A histidine near the end of a helix is the most distinctive residue of this site on a bacterial DUF86 domain-containing protein. The binder is a 63-residue helical miniprotein. All structures here are modelled, so every effect on binding is a prediction, not a measurement.

Target: MQRKTAKYLEDIREAAAAIREFVSGRSLADYRCDAMMRSAVERKFEIIGEAVRRIAAHDPETAARIGDQGRIISFRNVLIHGYDLIDDDEVWRVIHDHLPQLESDIGELLSGK

Starting binder: MTPEQKAVARETVAKLVARGIDFNPLELYILATFAYRKAFGTDDTGLAASIRYFTRVYKELRQ

Here is the predicted structure of the unmutated complex.
């Protein structure tokens, strides 16, 4: 695994951990009502998507081991370019339904370097 | 699809086309899901059809 790739994987792990911390002990109702929390979560997903995009560009073999890499990158693009159309309930679902698999994939990649 | 579902899709697509950004199919899928769920909640009965319609309208308006 390339040194740049390991840095990007660490950035993803850190951003995912931050999302976990931001929403710890919170409900969907809390998320709906807290614009600061939503902004923080969205920013971390943007970081994740950009790091995945950079891995995909220069280390496609590693990127292939990240499940749903295309969706992760596209989610970033939507958060940036469709910012006024974001459905907060869907972002909440992404945290709970998709973030665990990403964390697992990143952990496996980092443990095998 | 209901007329209300078609109207939501068309209104959202018009906004996206006006931005001048070239959204790929997966981005359109995400945006269509957002638009549907904001308008109709978590009842996904018409979601798949709405996504297909949304994508078709986007291609029409972008030509």
């Amino acid at each position: 695994m390339q040194r740049k790739t390991a840095k990007y994987l660490e950035d993803i792990r850190e951003a995912a951990a931050a999302i976990r911390e931001f929403v710890s002990g919170r409900s969907l109702a809390d998320y709906r009502c807290d614009a600061m929390m939503r902004s923080a979560v969205e920013r971390k997903f943007e970081i994740i998507g950009e790091a995945v995009r950079r891995i995909a560009a220069h280390d496609p073999e590693t990127a292939a081991r990240i499940g749903d890499q295309g969706r992760i990158i596209s989610f970033r693009n939507v958060l940036i370019h469709g910012y006024d159309l974001i459905d907060d309930d869907e972002v909440w679902r992404v945290i709970h339904d998709h973030l665990p698999q990403l964390e697992s994939d990143i952990g496996e990649l980092l443990s095998g370097k | 699809m209901t007329p209300e579902q078609k109207a939501v899709a068309r209104e959202t697509v018009a906004k996206l086309v006006a931005r001048g950004i070239d959204f790929n199919p997966l981005e359109l899928y995400i945006l269509a899901t957002f638009a549907y769920r904001k308008a109709f909640g978590t009842d996904d009965t018409g979601l798949a059809a709405s996504i297909r319609y949304f994508t078709r309208v986007y291609k029409e308006l972008r030509q």

That histidine is the target's His81. The binder's first helix and following loop meet it and the nearby Asp84 and Leu85, while its second helix runs from the target's Gly70 past Val78 to Glu90. All mutations are in the binder.

## Trial 1: Position 34

Problem: What does Phe34Met, in the second helix, do to the starting design?

Solution: The modelled interaction gets stronger. Methionine keeps the ring's contacts with the target's Val78, Ile86, Asp87 and Glu90, giving up Leu85. A flexible nonpolar chain may fit here more easily than a rigid ring. This becomes the current lead.

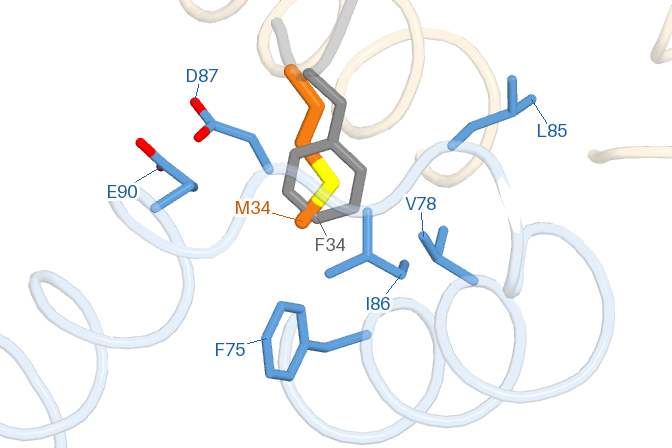
Phe34Met near the target's Val78, Leu85, Ile86, Asp87 and Glu90, with the old side chain gray, the new one orange and target residues blue. These views use one predicted model apiece and draw its polar contacts as dashes; the text counts only contacts that most of the models share.

## Trial 2: Position 29

Problem: How does Tyr29Glu, also in the second helix, compare with the current lead?

Solution: The variant is more likely to bind, by the model. Tyrosine only grazes the target's Arg71, whereas glutamate forms a salt bridge with it, the probable source of the gain. The binder's Ile30 also reaches Arg71, while its Lys38 loses a hydrogen bond to the target's Ile86 backbone. The mutation is kept.

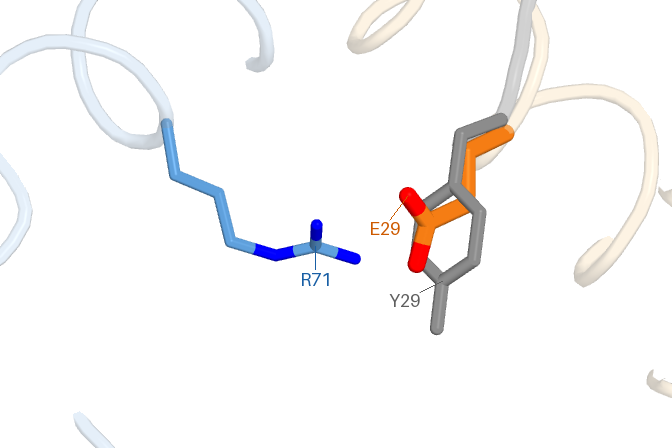
Tyr29Glu beside the target's Arg71.

## Trial 3: Positions 19, 27 and 37

Problem: What follows from combining Arg19Leu, Glu27Asp and Arg37Lys?

Solution: The modelled interaction gets much weaker. Leucine cannot reproduce Arg19's salt bridge to the target's Asp84 or hydrogen bond to the His81 backbone. The shorter Asp27 hydrogen-bonds to the target's Ser74 and Asn77 but misses Val78, while Lys37 preserves the salt bridge to Glu90. Either loss could matter, and the lead is unchanged.

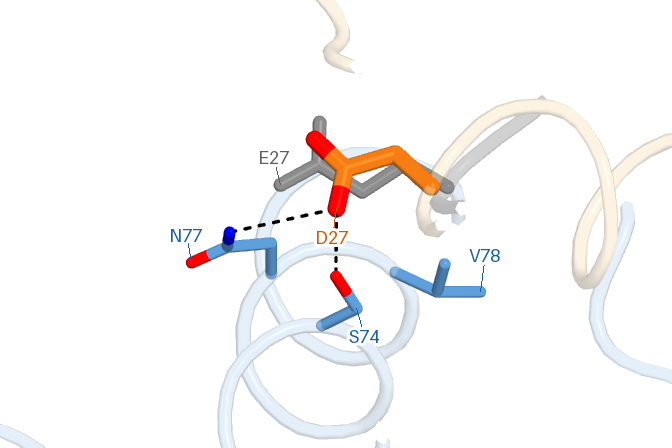
Glu27Asp with the target's Ser74, Asn77 and Val78.

## Trial 4: Position 34

Problem: What happens with Met34Arg?

Solution: Binding is far less likely, by the model, which finds no reliable placement for the binder. Although the target's Asp87 and Glu90 are acidic, Met34 also lies against Val78 and Ile86, where burying a charge is probably costly. Methionine stays.

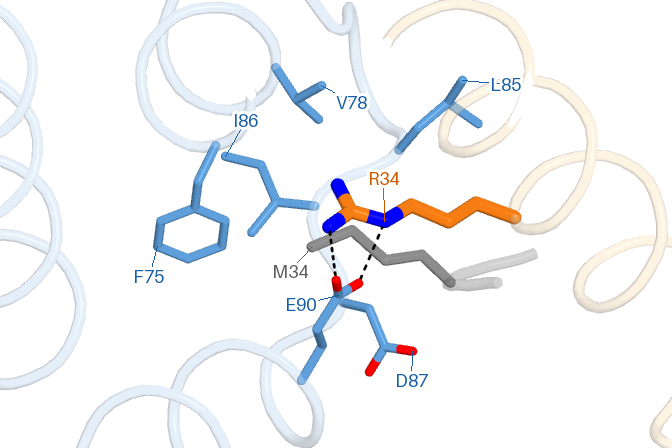
Met34Arg near the target's Val78, Ile86, Asp87 and Glu90.

## Trial 5: Positions 27, 31 and 37

Problem: How do Glu27Ile, Leu31Gln and Arg37Tyr fare together?

Solution: The modelled interaction weakens sharply, leaving no trustworthy complex. Isoleucine cannot hydrogen-bond to the target's Asn77, glutamine brings a polar group to where leucine meets Val78 and Leu85, and tyrosine lacks the charge to pair with Glu90. Their effects cannot be separated, and none is kept.

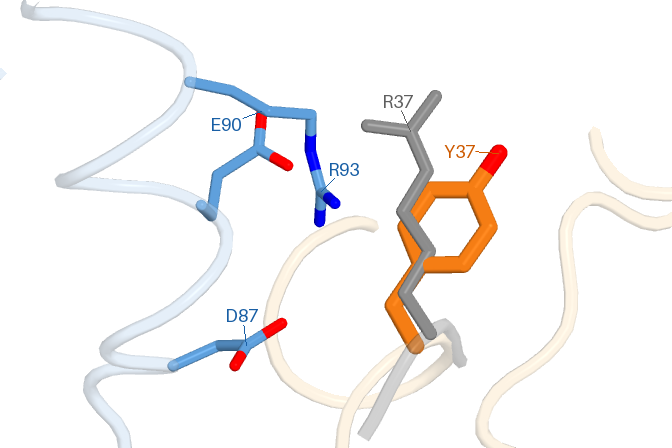
Arg37Tyr, with the variant laid onto the earlier design's pose, near the target's Asp87, Glu90 and Arg93.

## Trial 6: Positions 31, 42 and 59

Problem: What comes of Leu31Phe, with Thr42Arg in a loop and Lys59Tyr in the third helix?

Solution: By the model, this design is more likely to bind. Phe31 retains leucine's contacts with the target's Val78 and Leu85 and adds Gly82, whose lack of a side chain leaves room for a ring. Arg42 loses threonine's faint touch on the target's Arg93, and neither it nor Tyr59 makes lasting contact. The ring is a plausible cause, but is not tested alone. All three enter the current lead.

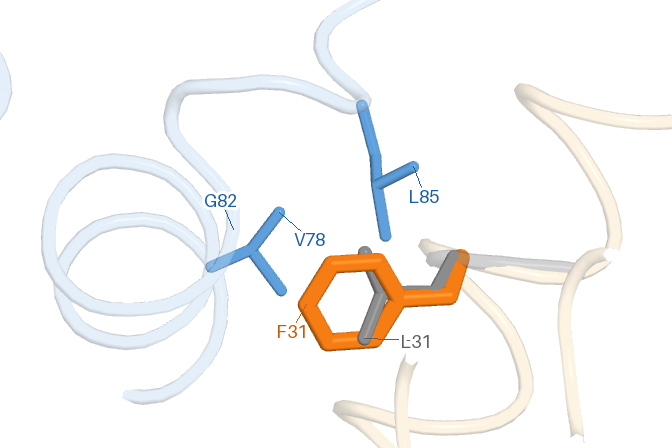
Leu31Phe with the target's Val78, Gly82 and Leu85.

## Trial 7: Position 27

Problem: What is the effect of Glu27Trp?

Solution: The modelled interaction becomes far weaker, and the binder's position is uncertain. Glutamate lies against the target's Ser74, Asn77 and Val78 and hydrogen-bonds to Asn77. A bulky indole probably cannot reproduce that polar fit, and glutamate remains.

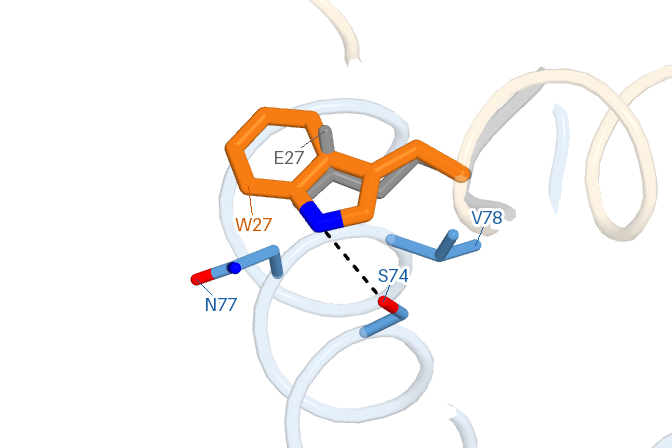
Glu27Trp near the target's Ser74, Asn77 and Val78.

## Trial 8: Positions 26, 27 and 30

Problem: Where do Leu26Asp, Glu27Leu and Ile30Trp take the design?

Solution: It is much less likely to bind, by the model, with no dependable arrangement to inspect. Aspartate replaces nonpolar packing on the target's Gly70 and Arg71, leucine cannot bond to Asn77, and tryptophan may crowd Ser74, Phe75 and Val78. Any could contribute, and all are dropped.

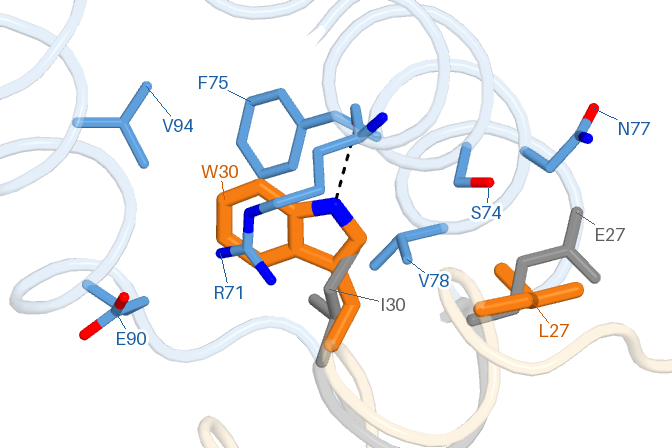
Ile30Trp and Glu27Leu near the target's Ser74, Phe75, Asn77 and Val78.

## Trial 9: Position 15

Problem: What does Lys15Trp do in the first helix?

Solution: The modelled interaction gets much weaker, and no convincing complex emerges. Lysine merely brushes the target's Leu85, so its contacts do not explain a loss this large. Lysine is retained.

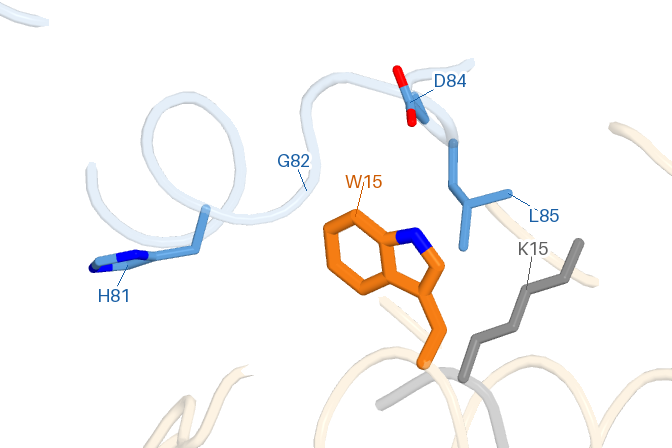
Lys15Trp near the target's His81, Asp84 and Leu85.

## Trial 10: Position 31

Problem: How does the current lead respond to Phe31Val?

Solution: It becomes less likely to bind, by the model. Valine still touches the target's Val78 but falls short of Gly82 and Leu85. Nonpolar character apparently needs enough reach to span this patch, so phenylalanine stays.

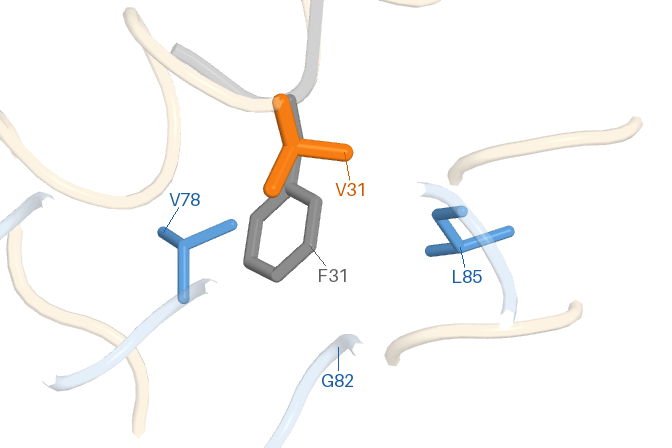
Phe31Val with the target's Val78, Gly82 and Leu85.

## Trial 11: Position 27

Problem: What happens when Glu27Gln exchanges an acid for an amide?

Solution: The modelled interaction weakens greatly. Glutamine still rests on the target's Ser74 and Asn77, but loses the Asn77 hydrogen bond and the Val78 contact. Since the two side chains are similar in size, the carboxylate itself seems to matter. The lead keeps glutamate.

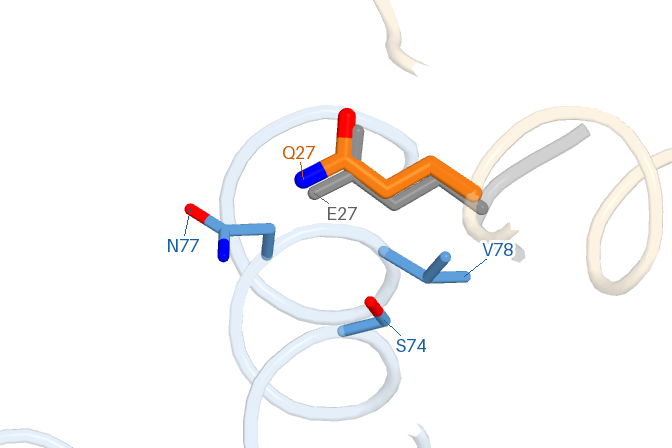
Glu27Gln beside the target's Ser74, Asn77 and Val78.

## Trial 12: Positions 19, 30 and 37

Problem: What results from Arg19Gln, Ile30Val and Arg37Leu?

Solution: Binding becomes far less likely, by the model, and the binder cannot be placed with confidence. The charges that pair with the target's Asp84 and Glu90 are gone, and valine offers less surface to Phe75 and Val78. No single cause is isolated, and the lead stands.

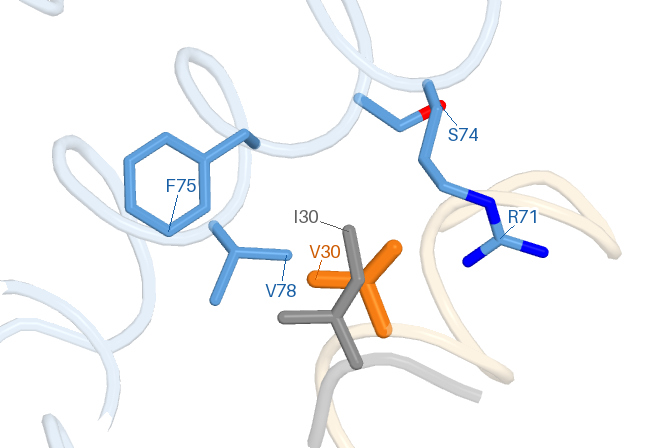
Ile30Val near the target's Ser74, Phe75 and Val78.

## Trial 13: Position 15

Problem: How does Lys15Arg fare?

Solution: The modelled interaction gets far weaker. Where lysine skims the target's Leu85, arginine forms a salt bridge with Asp84, but the binder's Leu16 and Arg19 both lose their packing on Leu85. As with tryptophan, a larger side chain may unsettle how the first helix sits. The mutation is discarded.

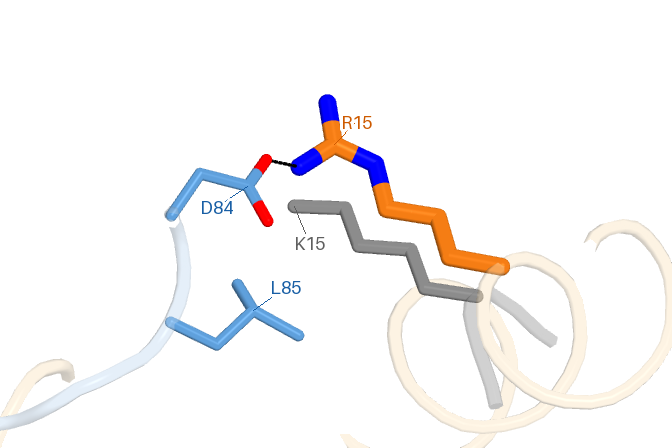
Lys15Arg with the target's Asp84 and Leu85.

## Trial 14: Position 30

Problem: What does Ile30Ala change?

Solution: The design is much less likely to bind, by the model. Isoleucine nestles against the target's Ser74, Phe75 and Val78, while alanine scarcely reaches Val78. This probably leaves a gap in the middle of the interface, and isoleucine is retained.

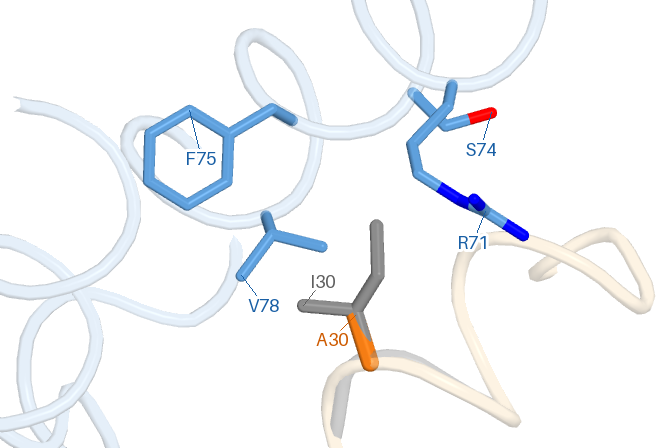
Ile30Ala near the target's Ser74, Phe75 and Val78.

## Trial 15: Positions 12, 24 and 26

Problem: What do Thr12Lys in the first helix, Asn24His in the following loop and Leu26Asp do together?

Solution: The modelled interaction becomes much weaker. Lys12, like threonine, only grazes the target's Leu85, and His24 loses asparagine's faint contact with Ser74. Asp26 gives up leucine's packing on the target's Gly70 and Arg71, and the binder's Arg19 shifts from Leu85 to Tyr83. Losing Leu26 is a plausible but unproven cause. None is adopted.

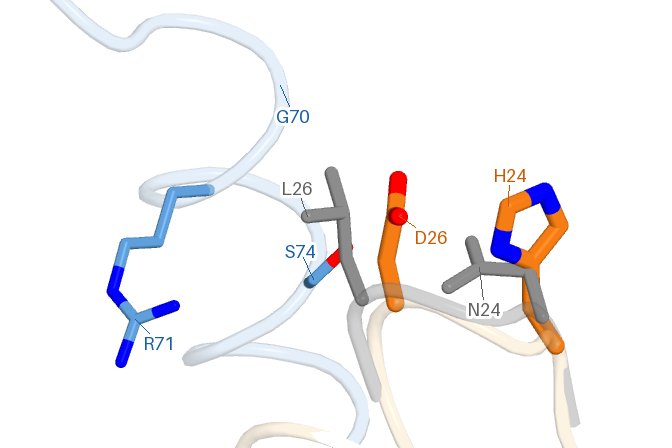
Leu26Asp and Asn24His near the target's Gly70, Arg71 and Ser74.

## Trial 16: Positions 30, 31 and 37

Problem: How does the combination of Ile30Leu, Phe31Trp and Arg37Gln compare?

Solution: By the model, it is far less likely to bind, with no credible docking. Leucine and tryptophan reshape the surface meeting the target's Val78, and glutamine cannot form the salt bridge to Glu90. Shape, charge or both may be responsible, and the lead is unchanged.

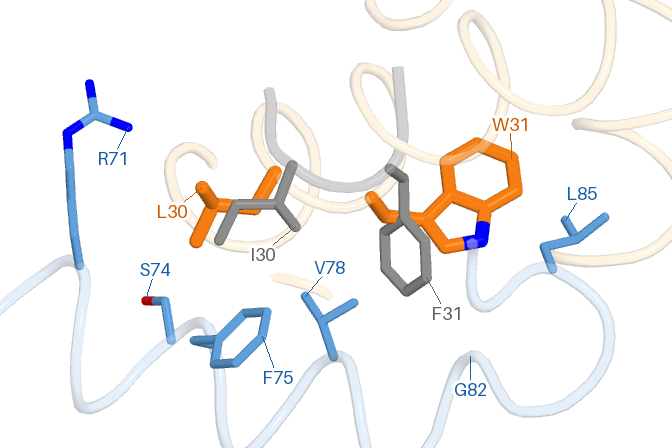
Ile30Leu and Phe31Trp near the target's Phe75, Val78, Gly82 and Leu85.

## Trial 17: Position 31

Problem: What is the outcome of Phe31Pro?

Solution: The modelled interaction weakens drastically, with no reliable complex. Proline removes the ring covering the target's Val78, Gly82 and Leu85 and, lacking a backbone amide hydrogen, may distort the second helix. Phenylalanine remains.

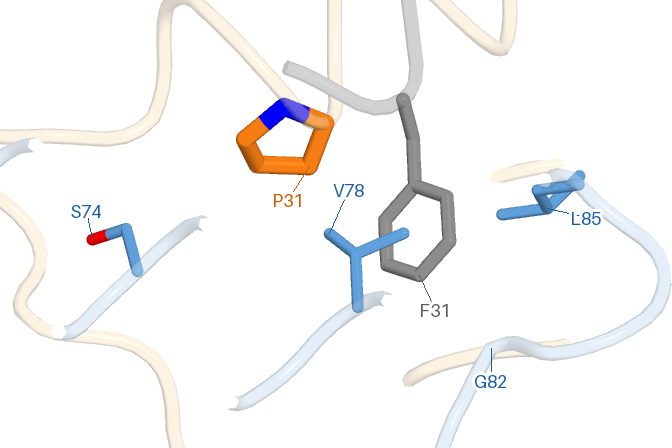
Phe31Pro near the target's Val78, Gly82 and Leu85.

## What the target wants

The best design comes from trial 6 and carries Tyr29Glu, Leu31Phe, Phe34Met, Thr42Arg and Lys59Tyr. By the model, it is far more likely to bind than the start, and its interface is predicted with confidence.

Final binder: MTPEQKAVARETVAKLVARGIDFNPLELEIFATMAYRKAFGRDDTGLAASIRYFTRVYYELRQ

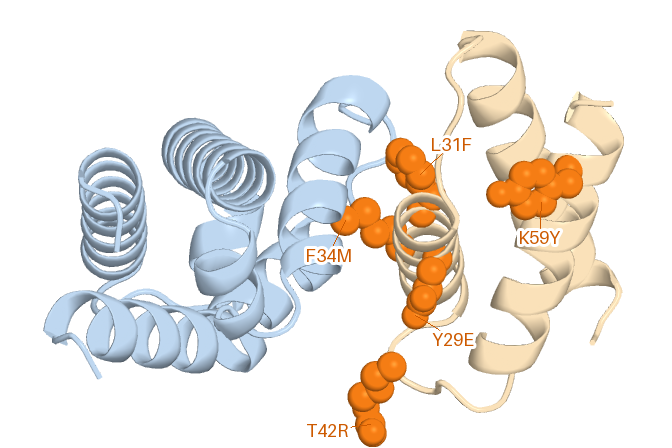
The final complex, with the target pale blue, the binder pale orange and side chains that differ from the start as orange spheres.

The predictions favor a nonpolar core on the binder's second helix: Ile30 against the target's Phe75 and Val78, Phe31 spanning Val78, Gly82 and Leu85, and flexible Met34 beside Ile86. Around it, they favor two glutamates, Glu27 hydrogen-bonding to the target's Asn77 and Glu29 pairing with Arg71.

The binder's Arg19 and Arg37 pair with the target's Asp84 and Glu90, and its Leu26 covers Gly70 and Arg71. These look worth preserving, though they change only in combinations. The binder's Leu16, against Leu85, and Ile21 and Phe23, against His81, are untested.

The predictions argue against shrinking positions 30 or 31, placing proline at 31 or arginine at 34, replacing Glu27 even with glutamine, and enlarging Lys15, even when that adds a salt bridge.